# Reshaping an antibody against a putative quinol monooxygenase

The surface this antibody covers is mostly helical, with neighboring loops and a little strand at its edge. It belongs to a putative quinol monooxygenase from Micrococcales, and it mixes charged side chains with prolines and aromatic rings. The binder is an Fv, a pair of heavy and light variable domains.

Target sequence: MYSVWVTLQVIAERETHFREAIAANAAASITDEPGCLSFDVIELDPEKLVFAFYERYASPEAFHEAHRQTPHYCEWRKAVETDVVPGSQVVTTGNLWLQK

Starting antibody: VH: EVQLQQSGAELVRPGASVKLSCKASGYTFTNYLMHWVKQTPVHGLEWIGAIAGKSGKTVYNQKFKGKATLTADISSTTAYMELRSLTSEDSAVYFCISLDLKTGPYYWGQGTTLTVSS VL: DIVMTQSPSSLAVSAGEKVTLSCKSSQSLLELFNEPPSLAWYQQKPGLSPTLLIYWTSKRASGVPDRFTGSGSGTDFTLTITSVQAEDLAVYYCKQNDLPQTFGGGTKLEIK

Predicted starting complex, target first:
Amino acid sequence: MYSVWVTLQVIAERETHFREAIAANAAASITDEPGCLSFDVIELDPEKLVFAFYERYASPEAFHEAHRQTPHYCEWRKAVETDVVPGSQVVTTGNLWLQK
Amino acid sequence: EVQLQQSGAELVRPGASVKLSCKASGYTFTNYLMHWVKQTPVHGLEWIGAIAGKSGKTVYNQKFKGKATLTADISSTTAYMELRSLTSEDSAVYFCISLDLKTGPYYWGQGTTLTVSS
Amino acid sequence: DIVMTQSPSSLAVSAGEKVTLSCKSSQSLLELFNEPPSLAWYQQKPGLSPTLLIYWTSKRASGVPDRFTGSGSGTDFTLTITSVQAEDLAVYYCKQNDLPQTFGGGTKLEIK
Repeated sequence: MYSVWVTLQVIAERETHFREAIAANAAASITDEPGCLSFDVIELDPEKLVFAFYERYASPEAFHEAHRQTPHYCEWRKAVETDVVPGSQVVTTGNLWLQK
Repeated sequence: EVQLQQSGAELVRPGASVKLSCKASGYTFTNYLMHWVKQTPVHGLEWIGAIAGKSGKTVYNQKFKGKATLTADISSTTAYMELRSLTSEDSAVYFCISLDLKTGPYYWGQGTTLTVSS
Repeated sequence: DIVMTQSPSSLAVSAGEKVTLSCKSSQSLLELFNEPPSLAWYQQKPGLSPTLLIYWTSKRASGVPDRFTGSGSGTDFTLTITSVQAEDLAVYYCKQNDLPQTFGGGTKLEIK
């Protein structure tokens, strides 16, 4: 089990596009990727438009090799270029050590 | 065992279309993403695009939009690439490559040689 | 599109020698997500399909001998073969994994 934590800040005038893009990416990740186990989108600061994604994958390869090559990830990457404050996206990963 | 069996060599005339196939076995077809790659001596390896086995969603290299169309048939576990308006520049070896969306390993087909000749 | 440039285009070495193959990208592969560069190396022996040697810049694929080592960052990447064997006769390609995926032009390795 491989966990992925993403944080980013959204460009204010792009918020509607961003919300549609991440919703589409999350839905397709769950529907089309047997290696994507969960995909949560979290509002960390609604006023500053800071979001987090908490994603869980069956393995590191399911994220790094599989998820990143899907058609829906490709569409998501285009949205990042226009909707996300440059340099604000941070990805942190880890292996599940304890699950209750 | 995972295997990708590609269709046999094709000899076609300019202006025609051809549909290449890639039959998958030894895995659950809907768990995979199928990539297609073109190989020529002049340009080396070029990525054409990919199709998801479950949803049929596609992504294309912009260079090949309008030239290539990717489809998949879940019931026959077969992916297809149609190349239209063929010219001599489409002469190449074409590979299909399956990517396991659960575990991430790659499996390559044996290649299909396409020759476009007047 | 990210252009991948390999050098040399070909070389010939004696068995047991060390070789280093270069792959340079037209822009940094140090990606938006603070992830390992998605840079792979493939080996294509004559008449066969390419096979994966290295992914994530430095991780060996299953069954790949220890003599194959990948390294690099930013725009500069290398594949090192520490003791070339006769069976290593092939063309070697690097590939970056951002869509559209792009390959280097290849390096042909010959054994004297």

All structures and binding changes here are computed, and none has been checked by measurement.

Antibody residues carry H: for the heavy chain or L: for the light chain, and are numbered sequentially along each. Residues without a prefix belong to the target. Each mutant is built from and compared with the parent, the best design so far.

## H:L101F and L:E31D

In the third heavy-chain loop, H:Leu101 rests against Pro34 and Ala66 and shares a backbone hydrogen bond with Gly35. In the first light-chain loop, L:Glu31 has no lasting contact. From the prediction, it seems that this mutant binds more strongly than the starting antibody, and it becomes the parent.

H:Phe101 trades the Ala66 and Gly35 contacts for Glu33 and Thr70, keeping Pro34, while L:Asp31 forms a salt bridge with Arg68. The broader ring, the shorter acid or both could be responsible.

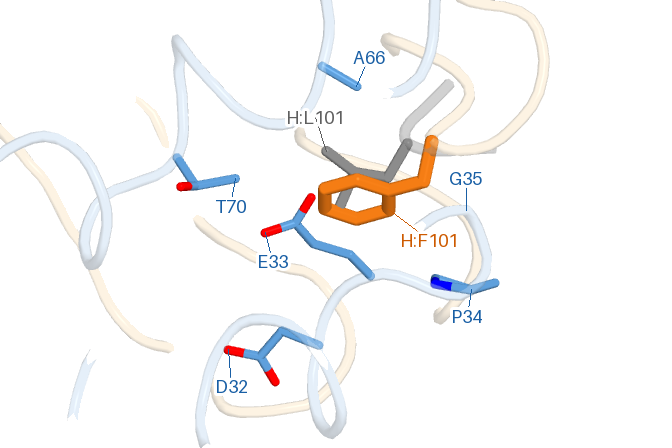
H:L101F near Glu33, Pro34 and Thr70, with the old side chain gray, the new one orange and target residues blue. In every panel, a dashed line is a polar contact in that particular model; the discussion ignores those that don't recur across predictions.

## H:A52L and H:K57E

Both positions lie in the second heavy-chain loop, where H:Ala52 grazes Asp32 and H:Lys57 leans on Pro71. The computed binding call is no change, so the parent stays.

H:Leu52 reaches Asp32 and Pro71, and H:Glu57 still meets Pro71, but H:Ser55 loses its hydrogen bond to Asp32. Gains and losses may cancel.

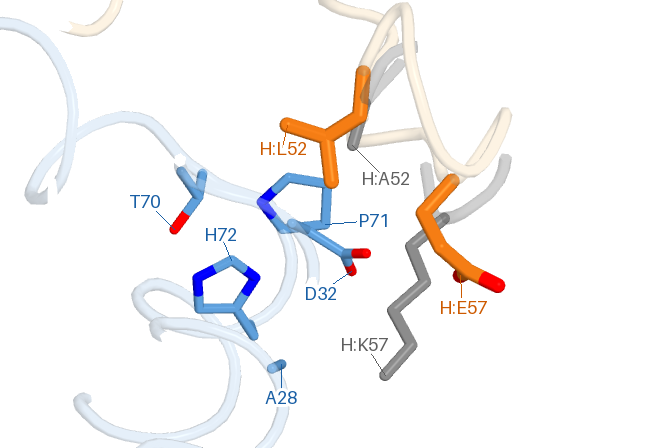
H:A52L and H:K57E beside Asp32 and Pro71.

## L:D31L, L:F33H, L:K59R and L:Q101I

L:Asp31 and L:Lys59 form salt bridges with Arg68 and Glu61, respectively. L:Phe33 lies against Phe63, Arg68 and Val91, and L:Gln101, in the third light-chain loop, hydrogen-bonds to Gln69. With these mutations in place, predicted binding is about the same as the parent's, and they are set aside.

All four positions lose most or all of their contact, while H:Lys57 gains a salt bridge with Asp32. The contacts do not explain why so much loss costs so little.

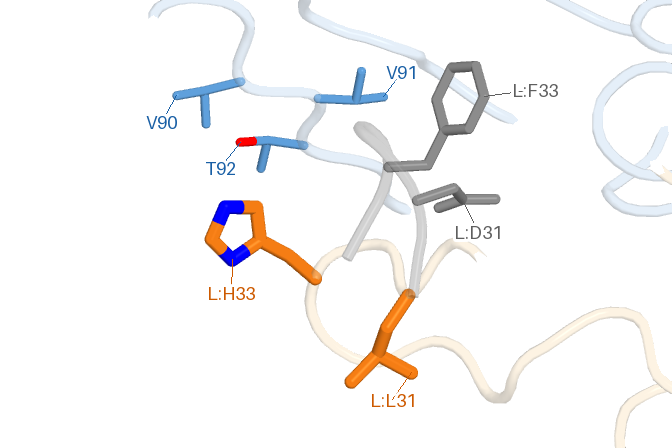
L:F33H and L:D31L with Val90, Val91 and Thr92, the parent overlaid on the mutant's pose.

## H:A52N and L:Q101A

This pair replaces the alanine that brushes Asp32 and the glutamine that bonds to Gln69. With both applied, binding is expected to be greatly reduced, and the parent is kept.

H:Asn52 hydrogen-bonds to the Asp32 backbone, but Gln69 loses its bonds to both L:Gln101 and H:His35. Since the previous mutant tolerates losing the glutamine, asparagine is a suspect: its new bond may not repay the cost of shedding water. The two mutations are not tested separately, though.

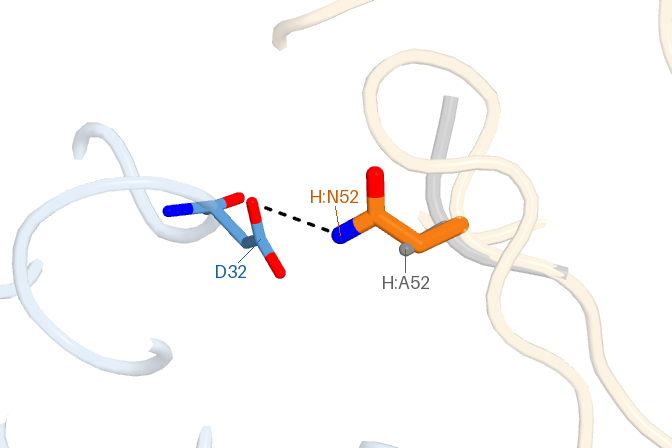
H:A52N next to Asp32.

## H:V59L, H:G104L, L:D31N and L:L32I

H:Val59 sits against Pro71 and Cys74, and L:Asp31 pairs with Arg68. H:Gly104 only skims Glu61, as L:Leu32 does Arg77, Gln89 and Val91. In the model, this mutant seems to bind less strongly than the parent, so it is dropped.

H:Leu59 keeps the same partners, H:Leu104 presses on Glu61 and Glu65, L:Asn31 loses the salt bridge, and L:Ile32 stays peripheral. A greasy side chain beside two acids is one plausible cost.

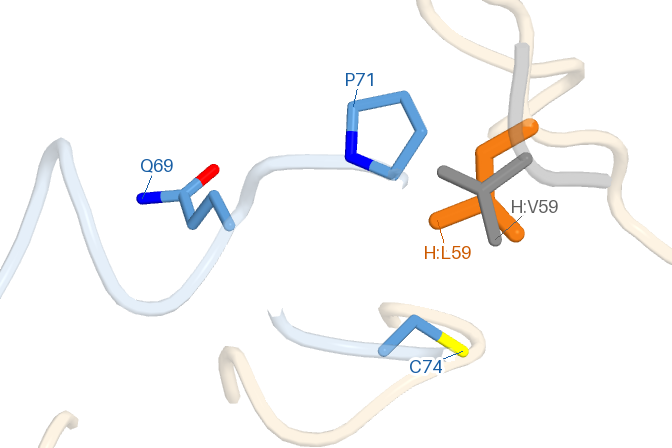
H:V59L with Gln69, Pro71 and Cys74.

## H:K102E and H:T103S

H:Lys102 lies along Pro34 and Ala58, its backbone bonded to Ser59, while H:Thr103 just reaches Ser59 and Glu61. The predicted call for binding is no change, and the parent remains.

H:Glu102 retains Pro34 and the backbone bond, and H:Ser103 stays at the margin. Tolerance of a reversed charge suggests that charge matters little here.

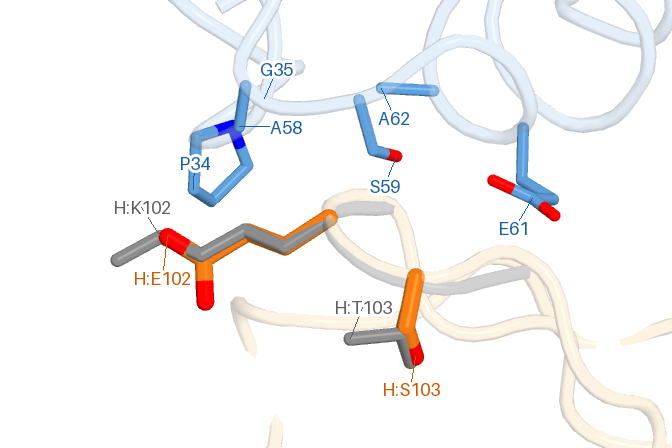
H:K102E and H:T103S near Pro34, Ala58, Ser59 and Glu61.

## H:A52L, H:K102R, H:T103S and L:S38L

H:Lys102 contacts Pro34, Ala58 and Ser59. The others make only glancing contact: H:Ala52 with Asp32, H:Thr103 with Ser59 and Glu61, and L:Ser38 with Glu65. With all four mutations in place, modelled binding is stronger than the parent's, and all four carry forward.

H:Leu52 covers Asp32 and Pro71, H:Arg102 adds a hydrogen bond to the Pro34 backbone, and L:Leu38 meets His64. H:Lys57 also regains its salt bridge with Asp32. Filling loosely covered spots probably helps, although no single mutation can take the credit.

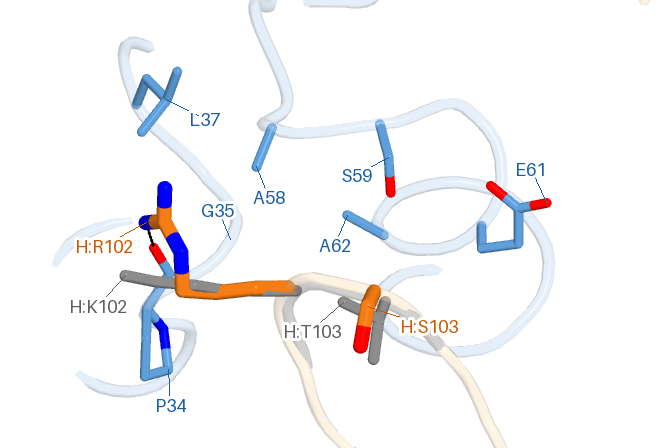
H:K102R and H:T103S beside Pro34, Ala58 and Ser59.

## H:N31D and H:K57E

H:Asn31, in the first heavy-chain loop, touches Pro34. H:Lys57 pairs with Asp32 and rests on Pro71. With both turned into acids, binding is predicted to be maintained, and the parent is unchanged.

Both proline contacts survive, while the salt bridge disappears. That bridge seems dispensable, perhaps because water competes well for its charges.

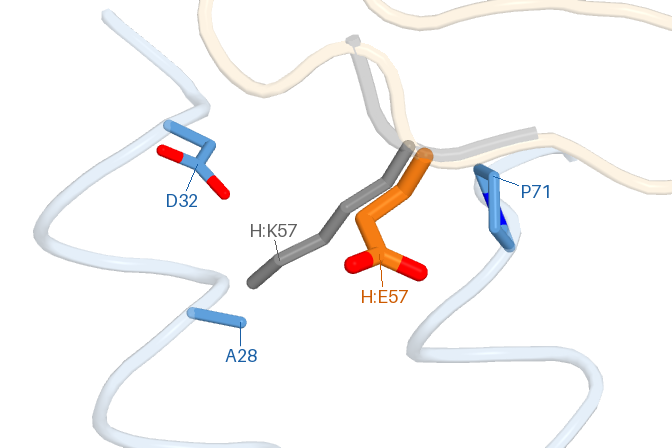
H:K57E with Ala28, Asp32 and Pro71.

## H:L33I, H:L52N, H:R102K and L:L99Y

H:Leu33 and L:Leu99 both lie against Gln69. H:Leu52 covers Asp32 and Pro71, and H:Arg102 engages Pro34, Ala58 and Ser59. It appears from the computation that this mutant binds far less strongly than the parent, and it is discarded.

H:Ile33 hardly reaches Gln69, L:Tyr99 shifts to Cys74, and H:Lys102 lacks the bond to Pro34. H:Asn52 again bonds to the Asp32 backbone, without leucine's packing. A second large loss involving this asparagine strengthens the suspicion, though looser packing around Gln69 may contribute.

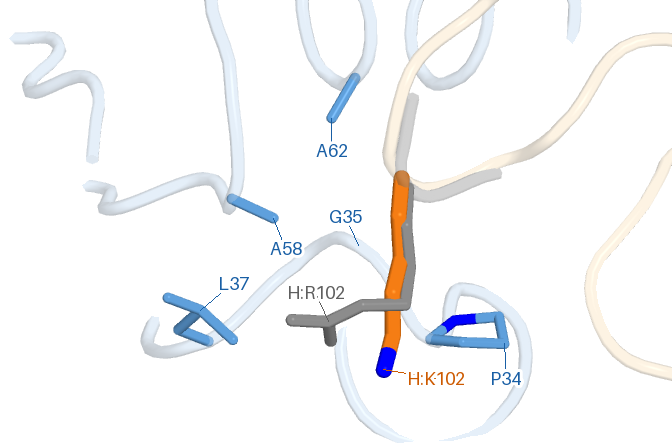
H:R102K near Pro34, Gly35 and Ala58.

## H:L33F and H:S55L

H:Leu33 nestles against Gln69, and H:Ser55 now only brushes Asp32. The computed binding call is a large loss, so the parent stays.

The mutant has no reliably predicted placement on the target, so there are no new contacts to interpret. A phenyl ring may simply be too large for the space beside Gln69.

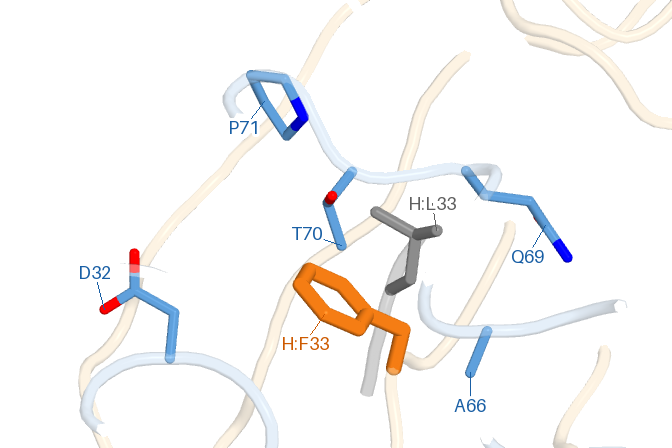
H:L33F with Gln69, Thr70 and Pro71.

## H:R102D and L:D31Q

These mutations remove the arginine that meets Pro34, Ala58 and Ser59 and the aspartate paired with Arg68. With them in place, expected binding is about the same as the parent's, and neither is adopted.

Neither new residue holds a contact, and H:Phe101 moves from Glu33, Pro34 and Thr70 toward Glu61. A rearranged interface may compensate, but the contacts give no clear explanation.

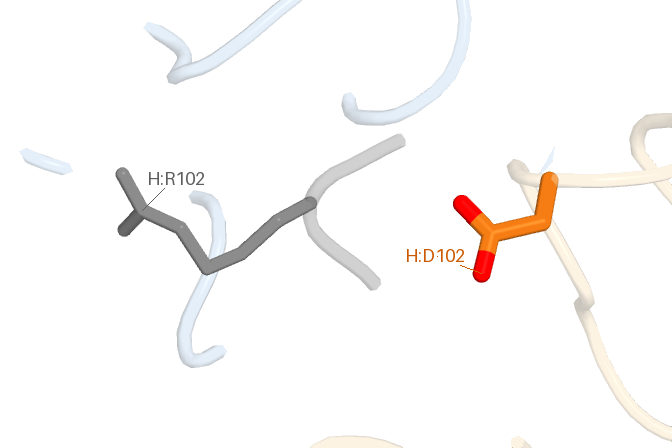
H:R102D, with the parent overlaid on the mutant's pose and no target residue close enough to draw.

## H:L33F and H:R102G

The leucine beside Gln69 becomes phenylalanine, and the arginine along Pro34 and Ala58 loses its side chain. With this pair applied, modelled binding is sharply reduced, and the parent is kept.

Again the antibody cannot be placed with confidence. H:L33F is common to both such cases, and H:Arg102 has just proved replaceable, so crowding by the ring is the likeliest cause. Glycine could also loosen its loop.

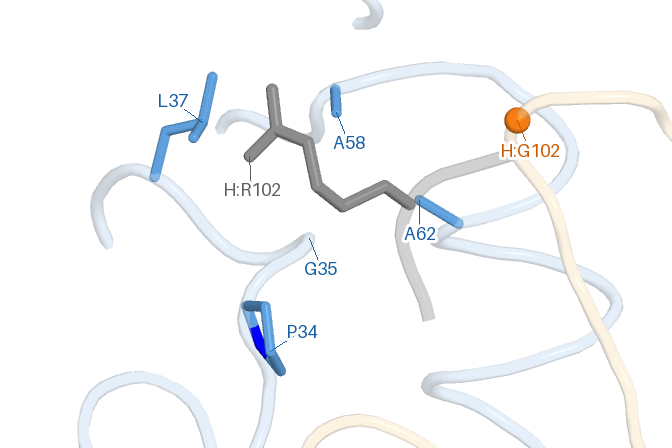
H:R102G near Pro34 and Ala58, with the mutant overlaid on the parent's pose.

## H:H35T and L:Q101V

H:His35 lightly touches Gln69, and L:Gln101 hydrogen-bonds to it. The prediction suggests that this mutant binds about as strongly as the parent, which stays.

H:Thr35 remains marginal and L:Val101 loses contact. However, H:Tyr106 picks up a hydrogen bond to Gln69, and L:Asp98 pairs with Arg68. The polar partners of Gln69 appear able to substitute for one another.

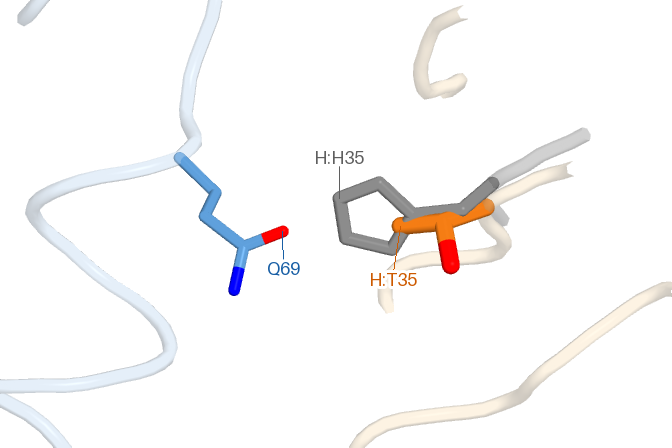
H:H35T beside Gln69.

## H:S55G and L:L99Y

H:Ser55 skims Asp32, while L:Leu99 rests on Gln69. The modelled binding call is no change, and the pair is left behind.

H:Gly55 has no lasting contact, and L:Tyr99 again settles on Cys74. Its tolerance here suggests that the earlier large loss involving L:L99Y comes mainly from the accompanying heavy-chain mutations.

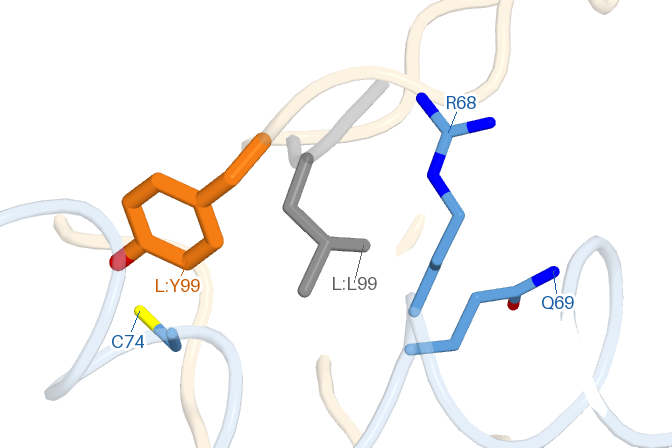
L:L99Y with Arg68, Gln69 and Cys74.

## H:S55Y and H:F101L

H:Ser55 sits at the edge of Asp32, and H:Phe101 spans Glu33, Pro34, Ala66 and Thr70. With these mutations in place, predicted binding is weaker than the parent's, so they are dropped.

H:Tyr55 gains Thr31 and Asp32, but H:Leu101 reaches only Pro34 and Ala66, and neighboring H:Arg102 loses its hydrogen bonds to the target. Together with the first mutant, this suggests that the ring helps seat the loop, although neither comparison isolates it.

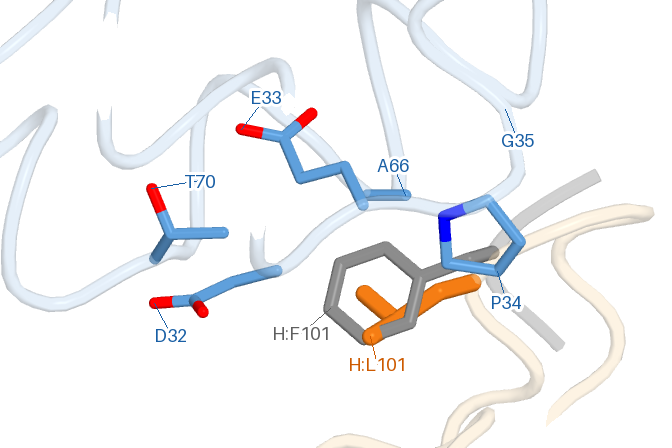
H:F101L among Glu33, Pro34, Ala66 and Thr70.

## H:L52I and L:F33Y

H:Leu52 contacts Asp32 and Pro71, and L:Phe33 contacts Phe63, Arg68 and Val91. With both mutations applied, binding is predicted to be enhanced, and this mutant becomes the parent.

Each position keeps its partners and extends its reach, H:Ile52 to Thr70 and L:Tyr33 to Tyr73. Isoleucine branches closer to the backbone than leucine, and tyrosine adds a hydroxyl to the ring, so either may refine the fit while preserving the chemistry.

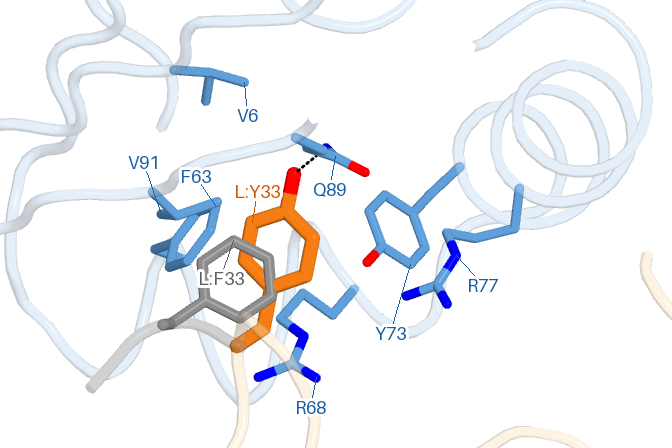
L:F33Y with Phe63, Arg68, Tyr73 and Val91.

## H:Y106R and L:Y33F

H:Tyr106 lies against Glu65 and hydrogen-bonds to it, while L:Tyr33 meets Phe63, Arg68, Tyr73 and Val91. As modelled, this mutant seems to bind about as strongly as the parent, which is retained.

H:Arg106 makes a salt bridge with Glu65, and L:Phe33 exchanges Tyr73 for His64. This hints that H:L52I matters more in the preceding gain, unless the new bridge masks a cost of removing the hydroxyl.

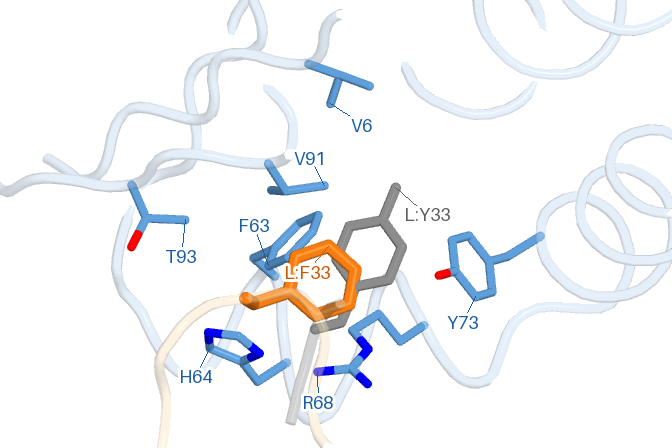
L:Y33F near Phe63, His64, Tyr73 and Val91.

## H:F101I, H:Y106H, L:Y33W and L:W56N

H:Phe101 covers Glu33, Pro34, Ala66 and Thr70, H:Tyr106 holds Glu65, and L:Tyr33 occupies the patch around Phe63. In the second light-chain loop, L:Trp56 spreads over Pro60, Glu61 and His64 and bonds to Glu65. The predicted binding call is a large loss, and the parent stands.

H:Ile101 keeps only Pro34, H:His106 leaves Glu65, and L:Trp33 loses Arg68. L:Asn56 preserves the hydrogen bond but none of the packing, while L:Tyr55 and L:Lys59 release Glu61. Reduced aromatic coverage across several sites is a likely cause.

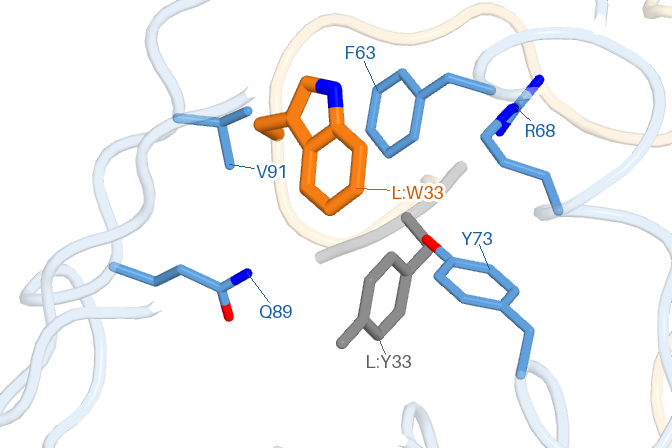
L:Y33W with Phe63, Tyr73 and Val91, the parent overlaid on the mutant's pose.

## The resulting antibody

The best design overall is the H:L52I and L:F33Y mutant. Relative to the start, it carries H:A52I, H:L101F, H:K102R, H:T103S, L:E31D, L:F33Y and L:S38L. Its predicted binding is far stronger, and its interface is modelled with confidence.

Final antibody: VH: EVQLQQSGAELVRPGASVKLSCKASGYTFTNYLMHWVKQTPVHGLEWIGAIIGKSGKTVYNQKFKGKATLTADISSTTAYMELRSLTSEDSAVYFCISLDFRSGPYYWGQGTTLTVSS VL: DIVMTQSPSSLAVSAGEKVTLSCKSSQSLLDLYNEPPLLAWYQQKPGLSPTLLIYWTSKRASGVPDRFTGSGSGTDFTLTITSVQAEDLAVYYCKQNDLPQTFGGGTKLEIK

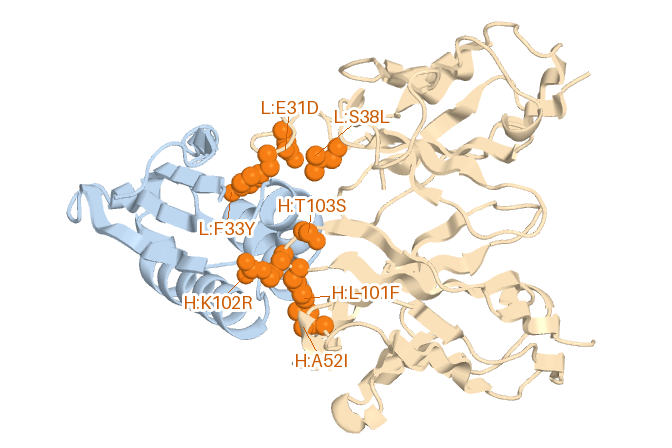
The final complex, with the target pale blue, the antibody pale orange and side chains that differ from the start as orange spheres.

## What this target wants

The predictions favor well-fitted hydrophobic and aromatic side chains, though mutations always come in groups here, so each preference is an inference. The interface appears to rest on H:Phe101 over Pro34, Ala66 and Thr70, H:Ile52 or a leucine against Asp32 and Pro71, and L:Tyr33 or a phenylalanine beside Phe63 and Val91. L:Trp56 covers the helix from Pro60 to Glu65, joined by L:Leu38 at His64. Gln69 seems best served by H:Leu33 alongside it and a hydrogen-bond partner nearby, while Glu65 accepts either H:Tyr106 or an arginine.

Individual charges look more negotiable, since H:Lys57, H:Arg102 and L:Asp31 can each be replaced in some combinations without a predicted loss. The predictions argue against phenylalanine in place of H:Leu33, asparagine in place of H:Ile52, and smaller side chains in place of H:Phe101 or L:Trp56.